The target is a cupin from Bacillaceae: MKTESPTNIDFITIEQEGIVGYHKAPVPQLFLVVEGKGWVEGENKQRVTIKSGQGVFWNKGEGHLSGSEMGLTALILQSEELVSPLG

The starting binder is a nanobody, numbered sequentially along its chain: QVQLQESGGGLVQAGGSLRLSCAASGSISSIYYMGWYRQAPGKEREFVAGIRSSGRTNYADSVKGRFTISRDNAKNTVYLQMNSLKPEDTAVYYCAVLPIVVFDVDTGDPTSPQYWGQGTQVTVSS

Predicted starting complex, target first:
Amino acid sequence: MKTESPTNIDFITIEQEGIVGYHKAPVPQLFLVVEGKGWVEGENKQRVTIKSGQGVFWNKGEGHLSGSEMGLTALILQSEELVSPLG
Amino acid sequence: QVQLQESGGGLVQAGGSLRLSCAASGSISSIYYMGWYRQAPGKEREFVAGIRSSGRTNYADSVKGRFTISRDNAKNTVYLQMNSLKPEDTAVYYCAVLPIVVFDVDTGDPTSPQYWGQGTQVTVSS
Repeated sequence: MKTESPTNIDFITIEQEGIVGYHKAPVPQLFLVVEGKGWVEGENKQRVTIKSGQGVFWNKGEGHLSGSEMGLTALILQSEELVSPLG
Repeated sequence: QVQLQESGGGLVQAGGSLRLSCAASGSISSIYYMGWYRQAPGKEREFVAGIRSSGRTNYADSVKGRFTISRDNAKNTVYLQMNSLKPEDTAVYYCAVLPIVVFDVDTGDPTSPQYWGQGTQVTVSS
């Protein structure tokens, strides 16, 4: 992956029973689980399981939330140039 | 919260046709992928056909040219038209959906569907 636009990279922890509350992605976002497992939920309000080695892509403006019953750590990439790894 | 209801299975003679339906209840706008899988006695569940929200389709080689998958976004329903049926097509057919794209980081490929129907039996007699 290459970028020529500003790119934010964050490493976060979602604590046990933690929730990152609903918000809209200000730019395209990749949420990549490094350790642990949890769930993600988009605008359809259907919760999908996600675990270590998996990721989700959020389009610019797409509402989402995430959480974990037992905790997880994740890498978040945000850049206008990000595209879904799925065509 | 996604509920899947399959219908249209049954008994048919070889060379015949069946049309399977699967209605998904829940949010319509965010179901990325809908597909059909099947499991014959003594075998593992295998992919049959899939359709993305864009309308793009893919098929297992064993059914290509005989089966057609389609999607009615207004009804949130996927169909499988099965023509020129063979005894080898006998199986329980399952509808499955992937409402949010979760992918494996190493490959970039989508993960297996996490929501499955109860299945509908298709039996093709010779």

Every structure and binding outcome here is a prediction from a modelled interface, not a measurement.

## Variant 1: position 111

Does tyrosine in place of the binder's Thr111 compromise binding relative to the starting design?

Result: Yes, predicted binding is weaker. Thr111, in CDR3, rests against target Gln54, whereas the tyrosine variant cannot be placed reliably on the target. The ring may be too bulky here. The starting design remains the incumbent, the best so far.

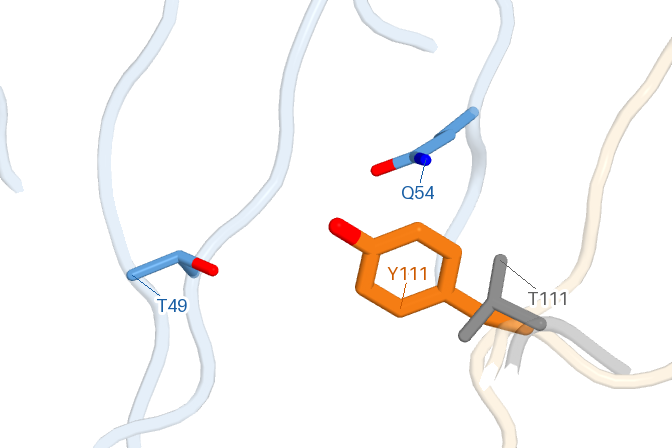
Tyrosine (orange) in place of Thr111 (gray), with target Thr49 and Gln54 (blue). Each close-up shows one of several predicted models, with close polar atoms joined by dashes; only those that persist from model to model count as bonds in the text.

## Variant 2: position 104

What should we expect from glycine in place of the binder's Asp104?

Result: Binding is likely much impaired. Asp104 only grazes target Gly53 and Gln54, yet without it no dependable bound arrangement emerges. The contacts do not explain this; glycine may make CDR3 too flexible.

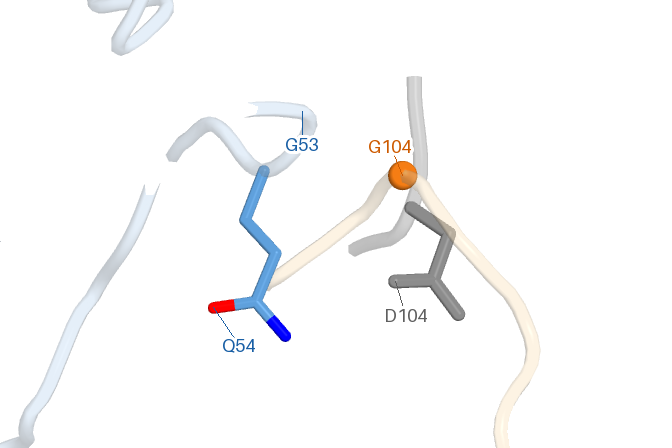
Glycine in place of Asp104, with target Gly53 and Gln54.

## Variant 3: position 111

Does histidine in place of the binder's Thr111 weaken or strengthen the association?

Result: It greatly weakens the predicted association. Threonine's fit against target Gln54 again gives way to an uncertain placement. Two different rings now suggest that this spot suits a compact side chain.

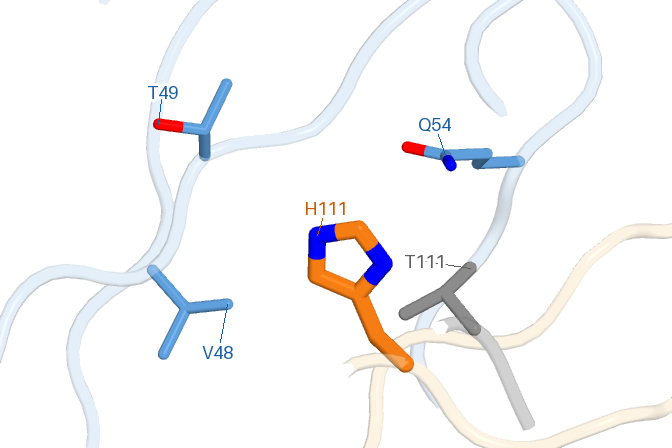
Histidine in place of Thr111, with target Val48, Thr49 and Gln54.

## Variant 4: positions 102, 109, 115

Is binding compromised by aspartate in place of the binder's Val102, alanine in place of Asp109 and threonine in place of Tyr115?

Result: Yes, predicted binding suffers severely. In the incumbent, Val102 nestles against target Val48, Ile50 and Gln54, Asp109 brushes target Leu86, and Tyr115 hydrogen-bonds to the backbone of target Arg47. The variant finds no convincing placement. Burying a charge at 102 is a plausible cause, though the mutations are not separated.

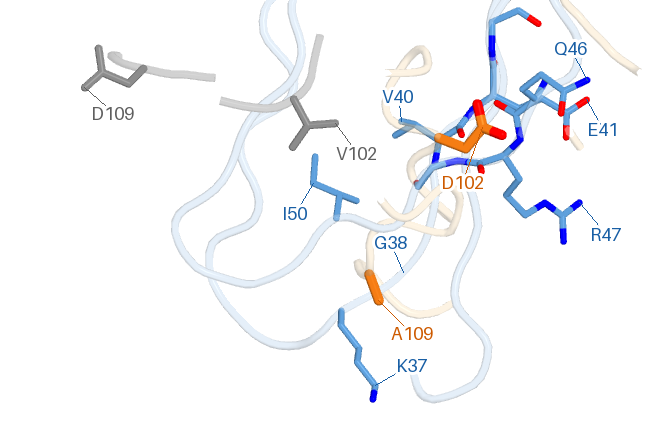
Aspartate in place of Val102 and alanine in place of Asp109, overlaid on the incumbent's pose, with target residues including Val48 and Ile50.

## Variant 5: positions 54, 101, 105

What is expected from glycine in place of the binder's Ser54, alanine in place of Val101 and isoleucine in place of Val105?

Result: Binding is likely improved, and all three mutations carry forward. Val101 leans on target Leu86; alanine instead meets target Phe57 and forms a backbone hydrogen bond with it, perhaps because a smaller side chain lets the chains approach. Ile105 keeps valine's contacts with target Gly53 and Gln54 and also reaches the hydrophobic Leu32. Gly54 makes only glancing contact.

Elsewhere, binder Tyr32 and Arg52 gain hydrogen bonds to target Glu62 and the Pro85 backbone, respectively. No single mutation can take the credit.

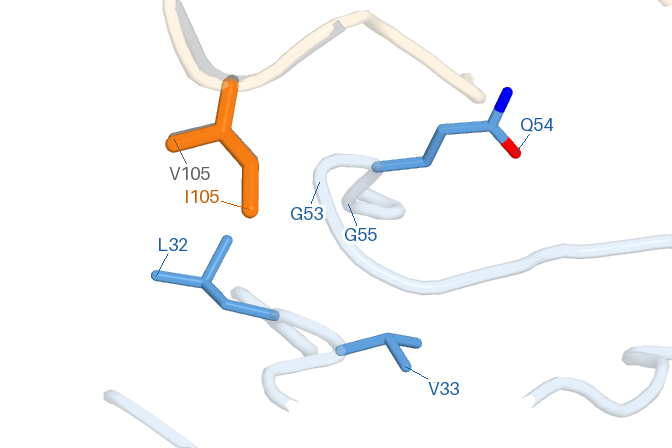
Isoleucine in place of Val105, with target Leu32, Gly53 and Gln54.

## Variant 6: positions 101, 102, 111

Does the association weaken or strengthen with leucine in place of both Ala101 and Val102, and isoleucine in place of Thr111, in the binder?

Result: The modelled association weakens sharply. Leu101 touches target Phe57 and Leu86, Leu102 spreads across target Val48, Ile50 and Val56, and Ile111 stays on target Gln54. However, the newly gained hydrogen bonds from binder positions 32, 52 and 101 disappear. Extra hydrophobic bulk seems a poor exchange for them.

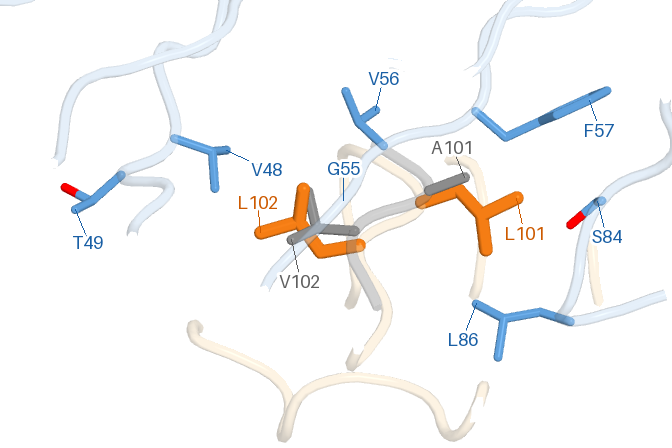
Leucine in place of both Ala101 and Val102, with target Val48, Val56, Phe57 and Leu86.

## Variant 7: position 27

Does glycine in place of the binder's Ser27 compromise binding?

Result: No, predicted binding roughly matches the incumbent's. Either residue only skims target Asn44, so this part of CDR1 probably contributes little. Serine stays.

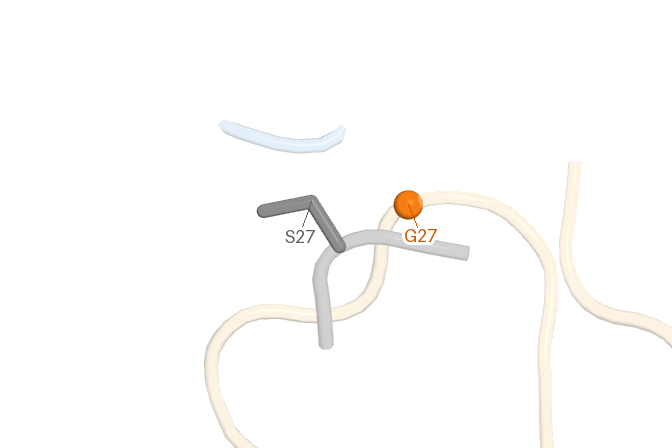
Glycine in place of Ser27, with no target residue near enough to draw.

## Variant 8: positions 28, 32, 103

How should the binder fare with leucine in place of Ile28, glutamate in place of Tyr32 and tyrosine in place of Phe103?

Result: Binding is likely far poorer. Leu28 gains contact with target Gln46, but Glu32 gives up tyrosine's hydrogen bonds to target Asn59 and Glu62. Tyr103 loses touch with target Leu32, and binder Ala101 loses its backbone bond. Repulsion between the glutamates and a hydroxyl in a hydrophobic patch could both contribute.

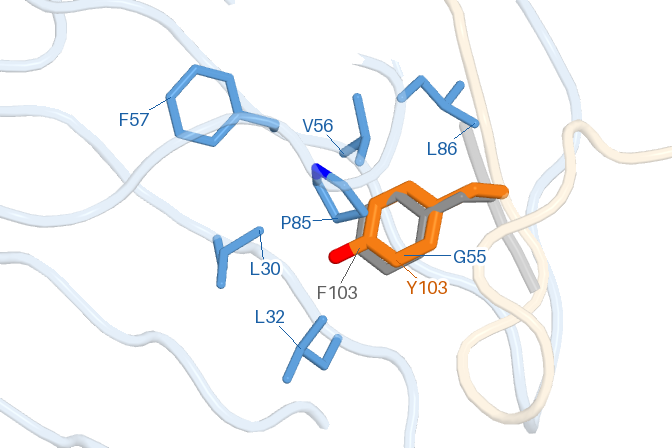
Tyrosine in place of Phe103, with target Leu30, Leu32, Val56 and Pro85.

## Variant 9: positions 54, 103

Do threonine in place of the binder's Gly54 and asparagine in place of Phe103 weaken or strengthen the association?

Result: They are predicted to weaken it greatly, leaving no trustworthy bound structure. Gly54 scarcely meets the target, while Phe103 covers target Leu30, Leu32, Gly55, Val56, Pro85 and Leu86. A small polar amide probably cannot replace that ring, although threonine may share the blame.

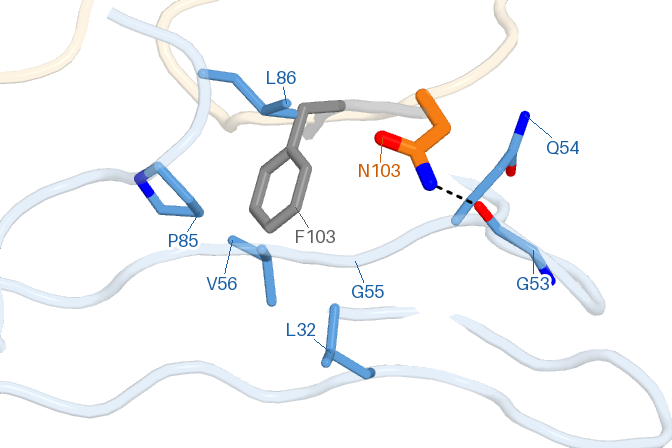
Asparagine in place of Phe103, with target Leu32, Gly55, Val56 and Pro85.

## Variant 10: positions 52, 102, 108

Is binding compromised by tryptophan in place of the binder's Arg52, glutamine in place of Val102 and valine in place of Gly108?

Result: Yes, computed binding is weaker. Gln102 trades packing against target Ile50 for hydrogen bonds to target Gln54 and the Thr49 backbone, and Val108 settles on target Pro85. But Trp52 abandons arginine's hold on target Pro85 and Leu86, and binder Tyr32 releases target Glu62. The losses apparently outweigh the gains.

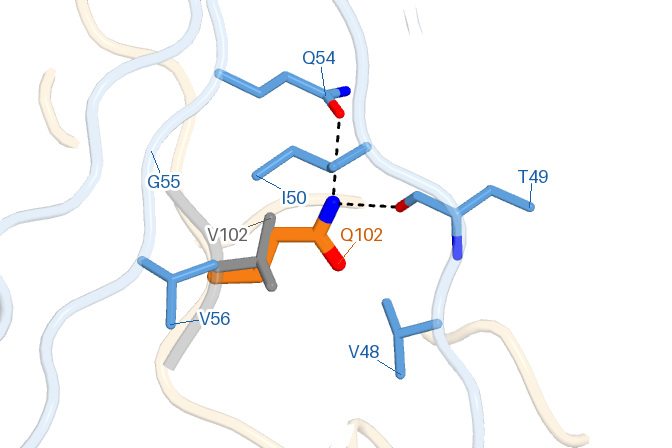
Glutamine in place of Val102, with target Thr49, Ile50, Gln54 and Val56.

## Variant 11: position 114

What is the expected effect of asparagine in place of the binder's Gln114?

Result: Binding is likely impaired. Both residues touch target Val48, but only glutamine hydrogen-bonds to target Thr49. Asparagine carries the same amide on a shorter arm and presumably cannot reach. Binder Tyr115 also loses its bond to the backbone of target Arg47.

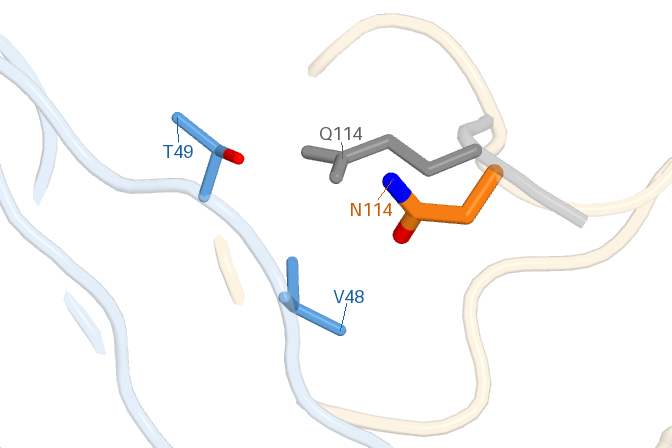
Asparagine in place of Gln114, with target Val48 and Thr49.

## Variant 12: position 32

Does arginine in place of the binder's Tyr32 weaken or strengthen the association?

Result: It strengthens the predicted association and joins the incumbent. Tyrosine's hydrogen bonds to target Asn59 and Glu62 give way to a salt bridge with Glu62. This lone mutation suggests that complementary charge helps here, consistent with glutamate finding no partner in variant 8.

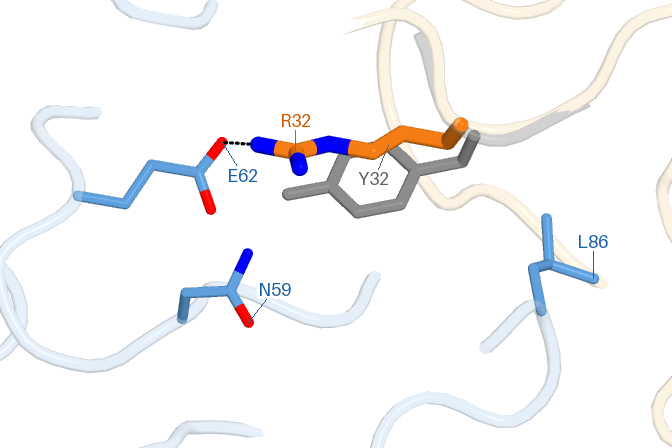
Arginine in place of Tyr32, with target Asn59 and Glu62.

## Variant 13: positions 101, 104

Do arginine in place of the binder's Ala101 and asparagine in place of Asp104 compromise binding?

Result: Yes, predicted binding falls steeply. Arg101 keeps the backbone bond to target Phe57 while adding a hydrogen bond to target Asn59 and a salt bridge to Glu62. Asn104, like aspartate, hardly meets the target. Meanwhile, binder Arg52 and Ser53 lose their bonds to the backbone of target Pro85 and Leu86. Arginine may displace that loop, or Asp104 may help shape CDR3.

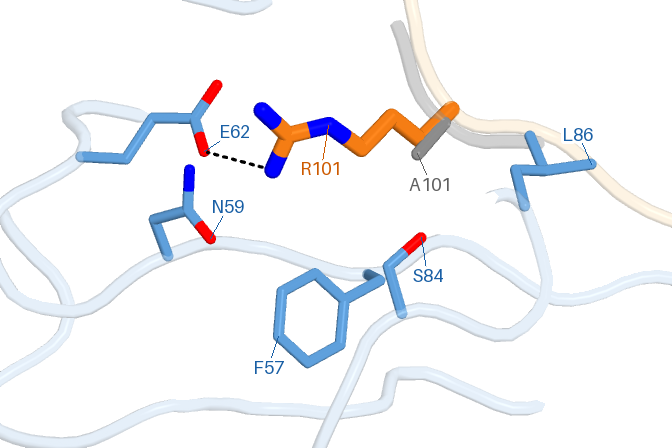
Arginine in place of Ala101, with target Phe57, Asn59, Glu62 and Leu86.

## Variant 14: positions 99, 111

What should we expect from serine in place of the binder's Pro99 and valine in place of Thr111?

Result: Binding is likely much improved, and both mutations carry forward. Ser99 gives up proline's contact with target Val48 and only brushes target Asn44 and Glu62. Val111, shaped much like threonine, stays against target Gln54. Binder Gln114 gains a backbone hydrogen bond to target Gln46, while some other contacts lapse. These changes do not readily explain so large a gain; removing proline's constraint may relax CDR3, or valine may pack better.

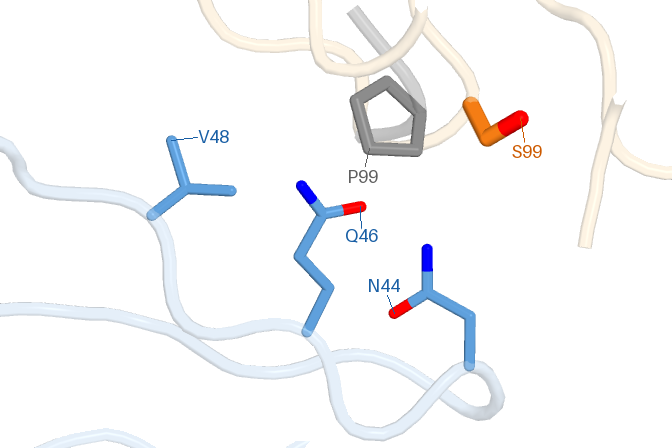
Serine in place of Pro99, with target Asn44, Gln46 and Val48.

## Variant 15: position 53

Does aspartate in place of the binder's Ser53 weaken or strengthen the association?

Result: It does neither appreciably in the prediction, so serine stays. Both residues bond to target Leu86 backbone to backbone, which probably makes the side chain secondary.

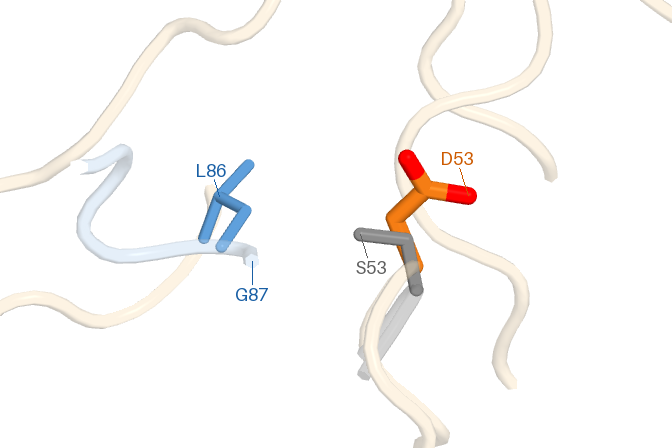
Aspartate in place of Ser53, with target Leu86 and Gly87.

## Variant 16: positions 103, 112

Do arginine in place of the binder's Phe103 and proline in place of Ser112 compromise binding?

Result: Yes, predicted binding is far weaker, and the binder's placement becomes uncertain. Arginine brings a charge to the hydrophobic patch around target Leu30, Leu32 and Val56. Ser112 only grazes target Val48 and Thr49, but proline could distort the loop. Either mutation might be responsible.

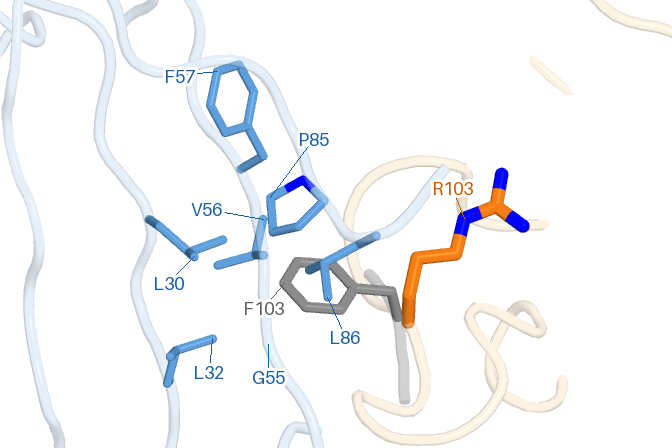
Arginine in place of Phe103, with target Leu30, Leu32, Val56 and Pro85.

## Variant 17: positions 101, 103, 115

How should the binder fare with phenylalanine in place of Ala101, valine in place of Phe103 and serine in place of Tyr115?

Result: Binding is likely severely impaired. Backbone bonds at 101 and 103 survive, but Val103 no longer reaches target Leu30, Leu32 or Val56. Ser115 drops tyrosine's hydrogen bonds to target Asn44 and Gln46. Phe101 presses on target Phe57 and Leu86, while binder Arg52 and Ser53 lose their hold. Backbone pairing alone appears insufficient.

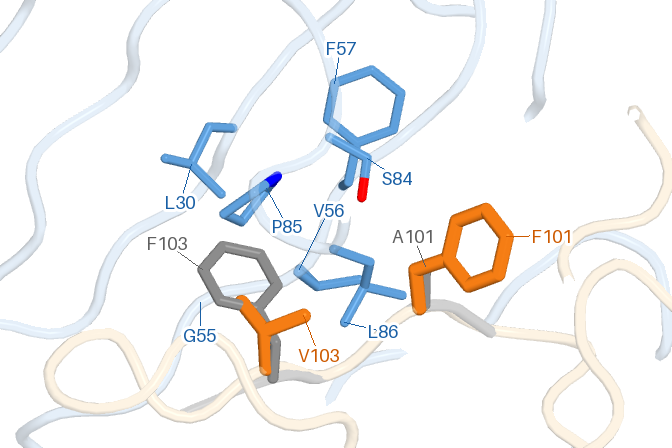
Valine in place of Phe103 and phenylalanine in place of Ala101, with target Leu30, Val56, Phe57 and Leu86.

## Variant 18: positions 101, 114

Do glycine in place of the binder's Ala101 and asparagine in place of Gln114 weaken or strengthen the association?

Result: They greatly weaken the modelled association. Gly101 loses the backbone bond to target Phe57, perhaps through added flexibility. Asn114 lets go of target Gln46 and scarcely reaches Val48. Asparagine is already unfavorable alone in variant 11, so glycine's share is uncertain.

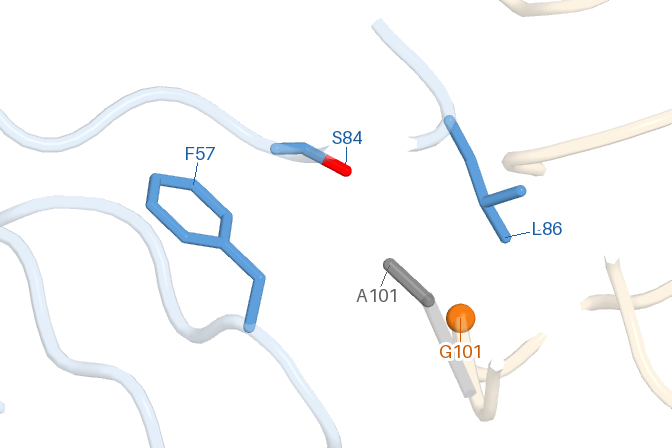
Glycine in place of Ala101, with target Phe57, Ser84 and Leu86.

## What does this target want?

The best design is variant 14, predicted to bind far better than the start: QVQLQESGGGLVQAGGSLRLSCAASGSISSIRYMGWYRQAPGKEREFVAGIRSGGRTNYADSVKGRFTISRDNAKNTVYLQMNSLKPEDTAVYYCAVLSIAVFDIDTGDPVSPQYWGQGTQVTVSS

It carries the mutations to Arg32, Gly54, Ser99, Ala101, Ile105 and Val111.

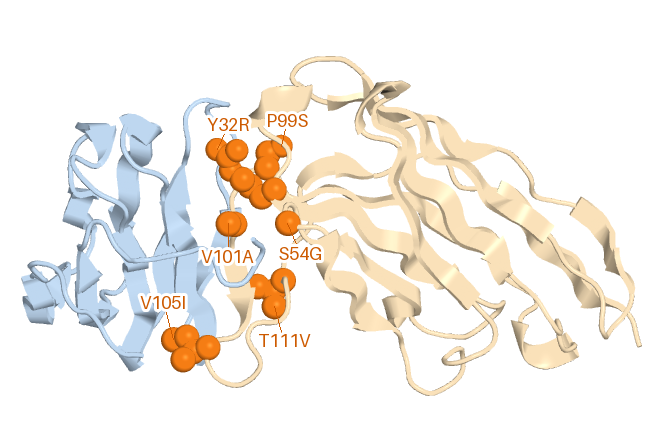
The final complex, with the target pale blue, the binder pale orange and side chains that differ from the start as orange spheres.

The predictions favor a CDR3 whose backbone pairs with a target strand, joining binder positions 101, 103 and 105 to target Phe57, Gly55 and Gly53. Along it, they favor small alanine at 101, valine at 102, phenylalanine at 103 to cover the hydrophobic patch, and isoleucine at 105 to reach target Leu32.

Around this core, they favor binder Arg32 opposite target Glu62, and binder Arg52 and Ser53 holding the target's Pro85–Leu86 backbone. The binder also does best keeping Asp104 and the long amide of Gln114, with Ser99 and compact Val111 taken together.

Single mutations argue against rings at 111, glycine at 104 and a shorter amide at 114. Combined mutations suggest, less firmly, avoiding bulk or glycine at 101, polar residues at 102, negative charge at 32 and any replacement of Phe103.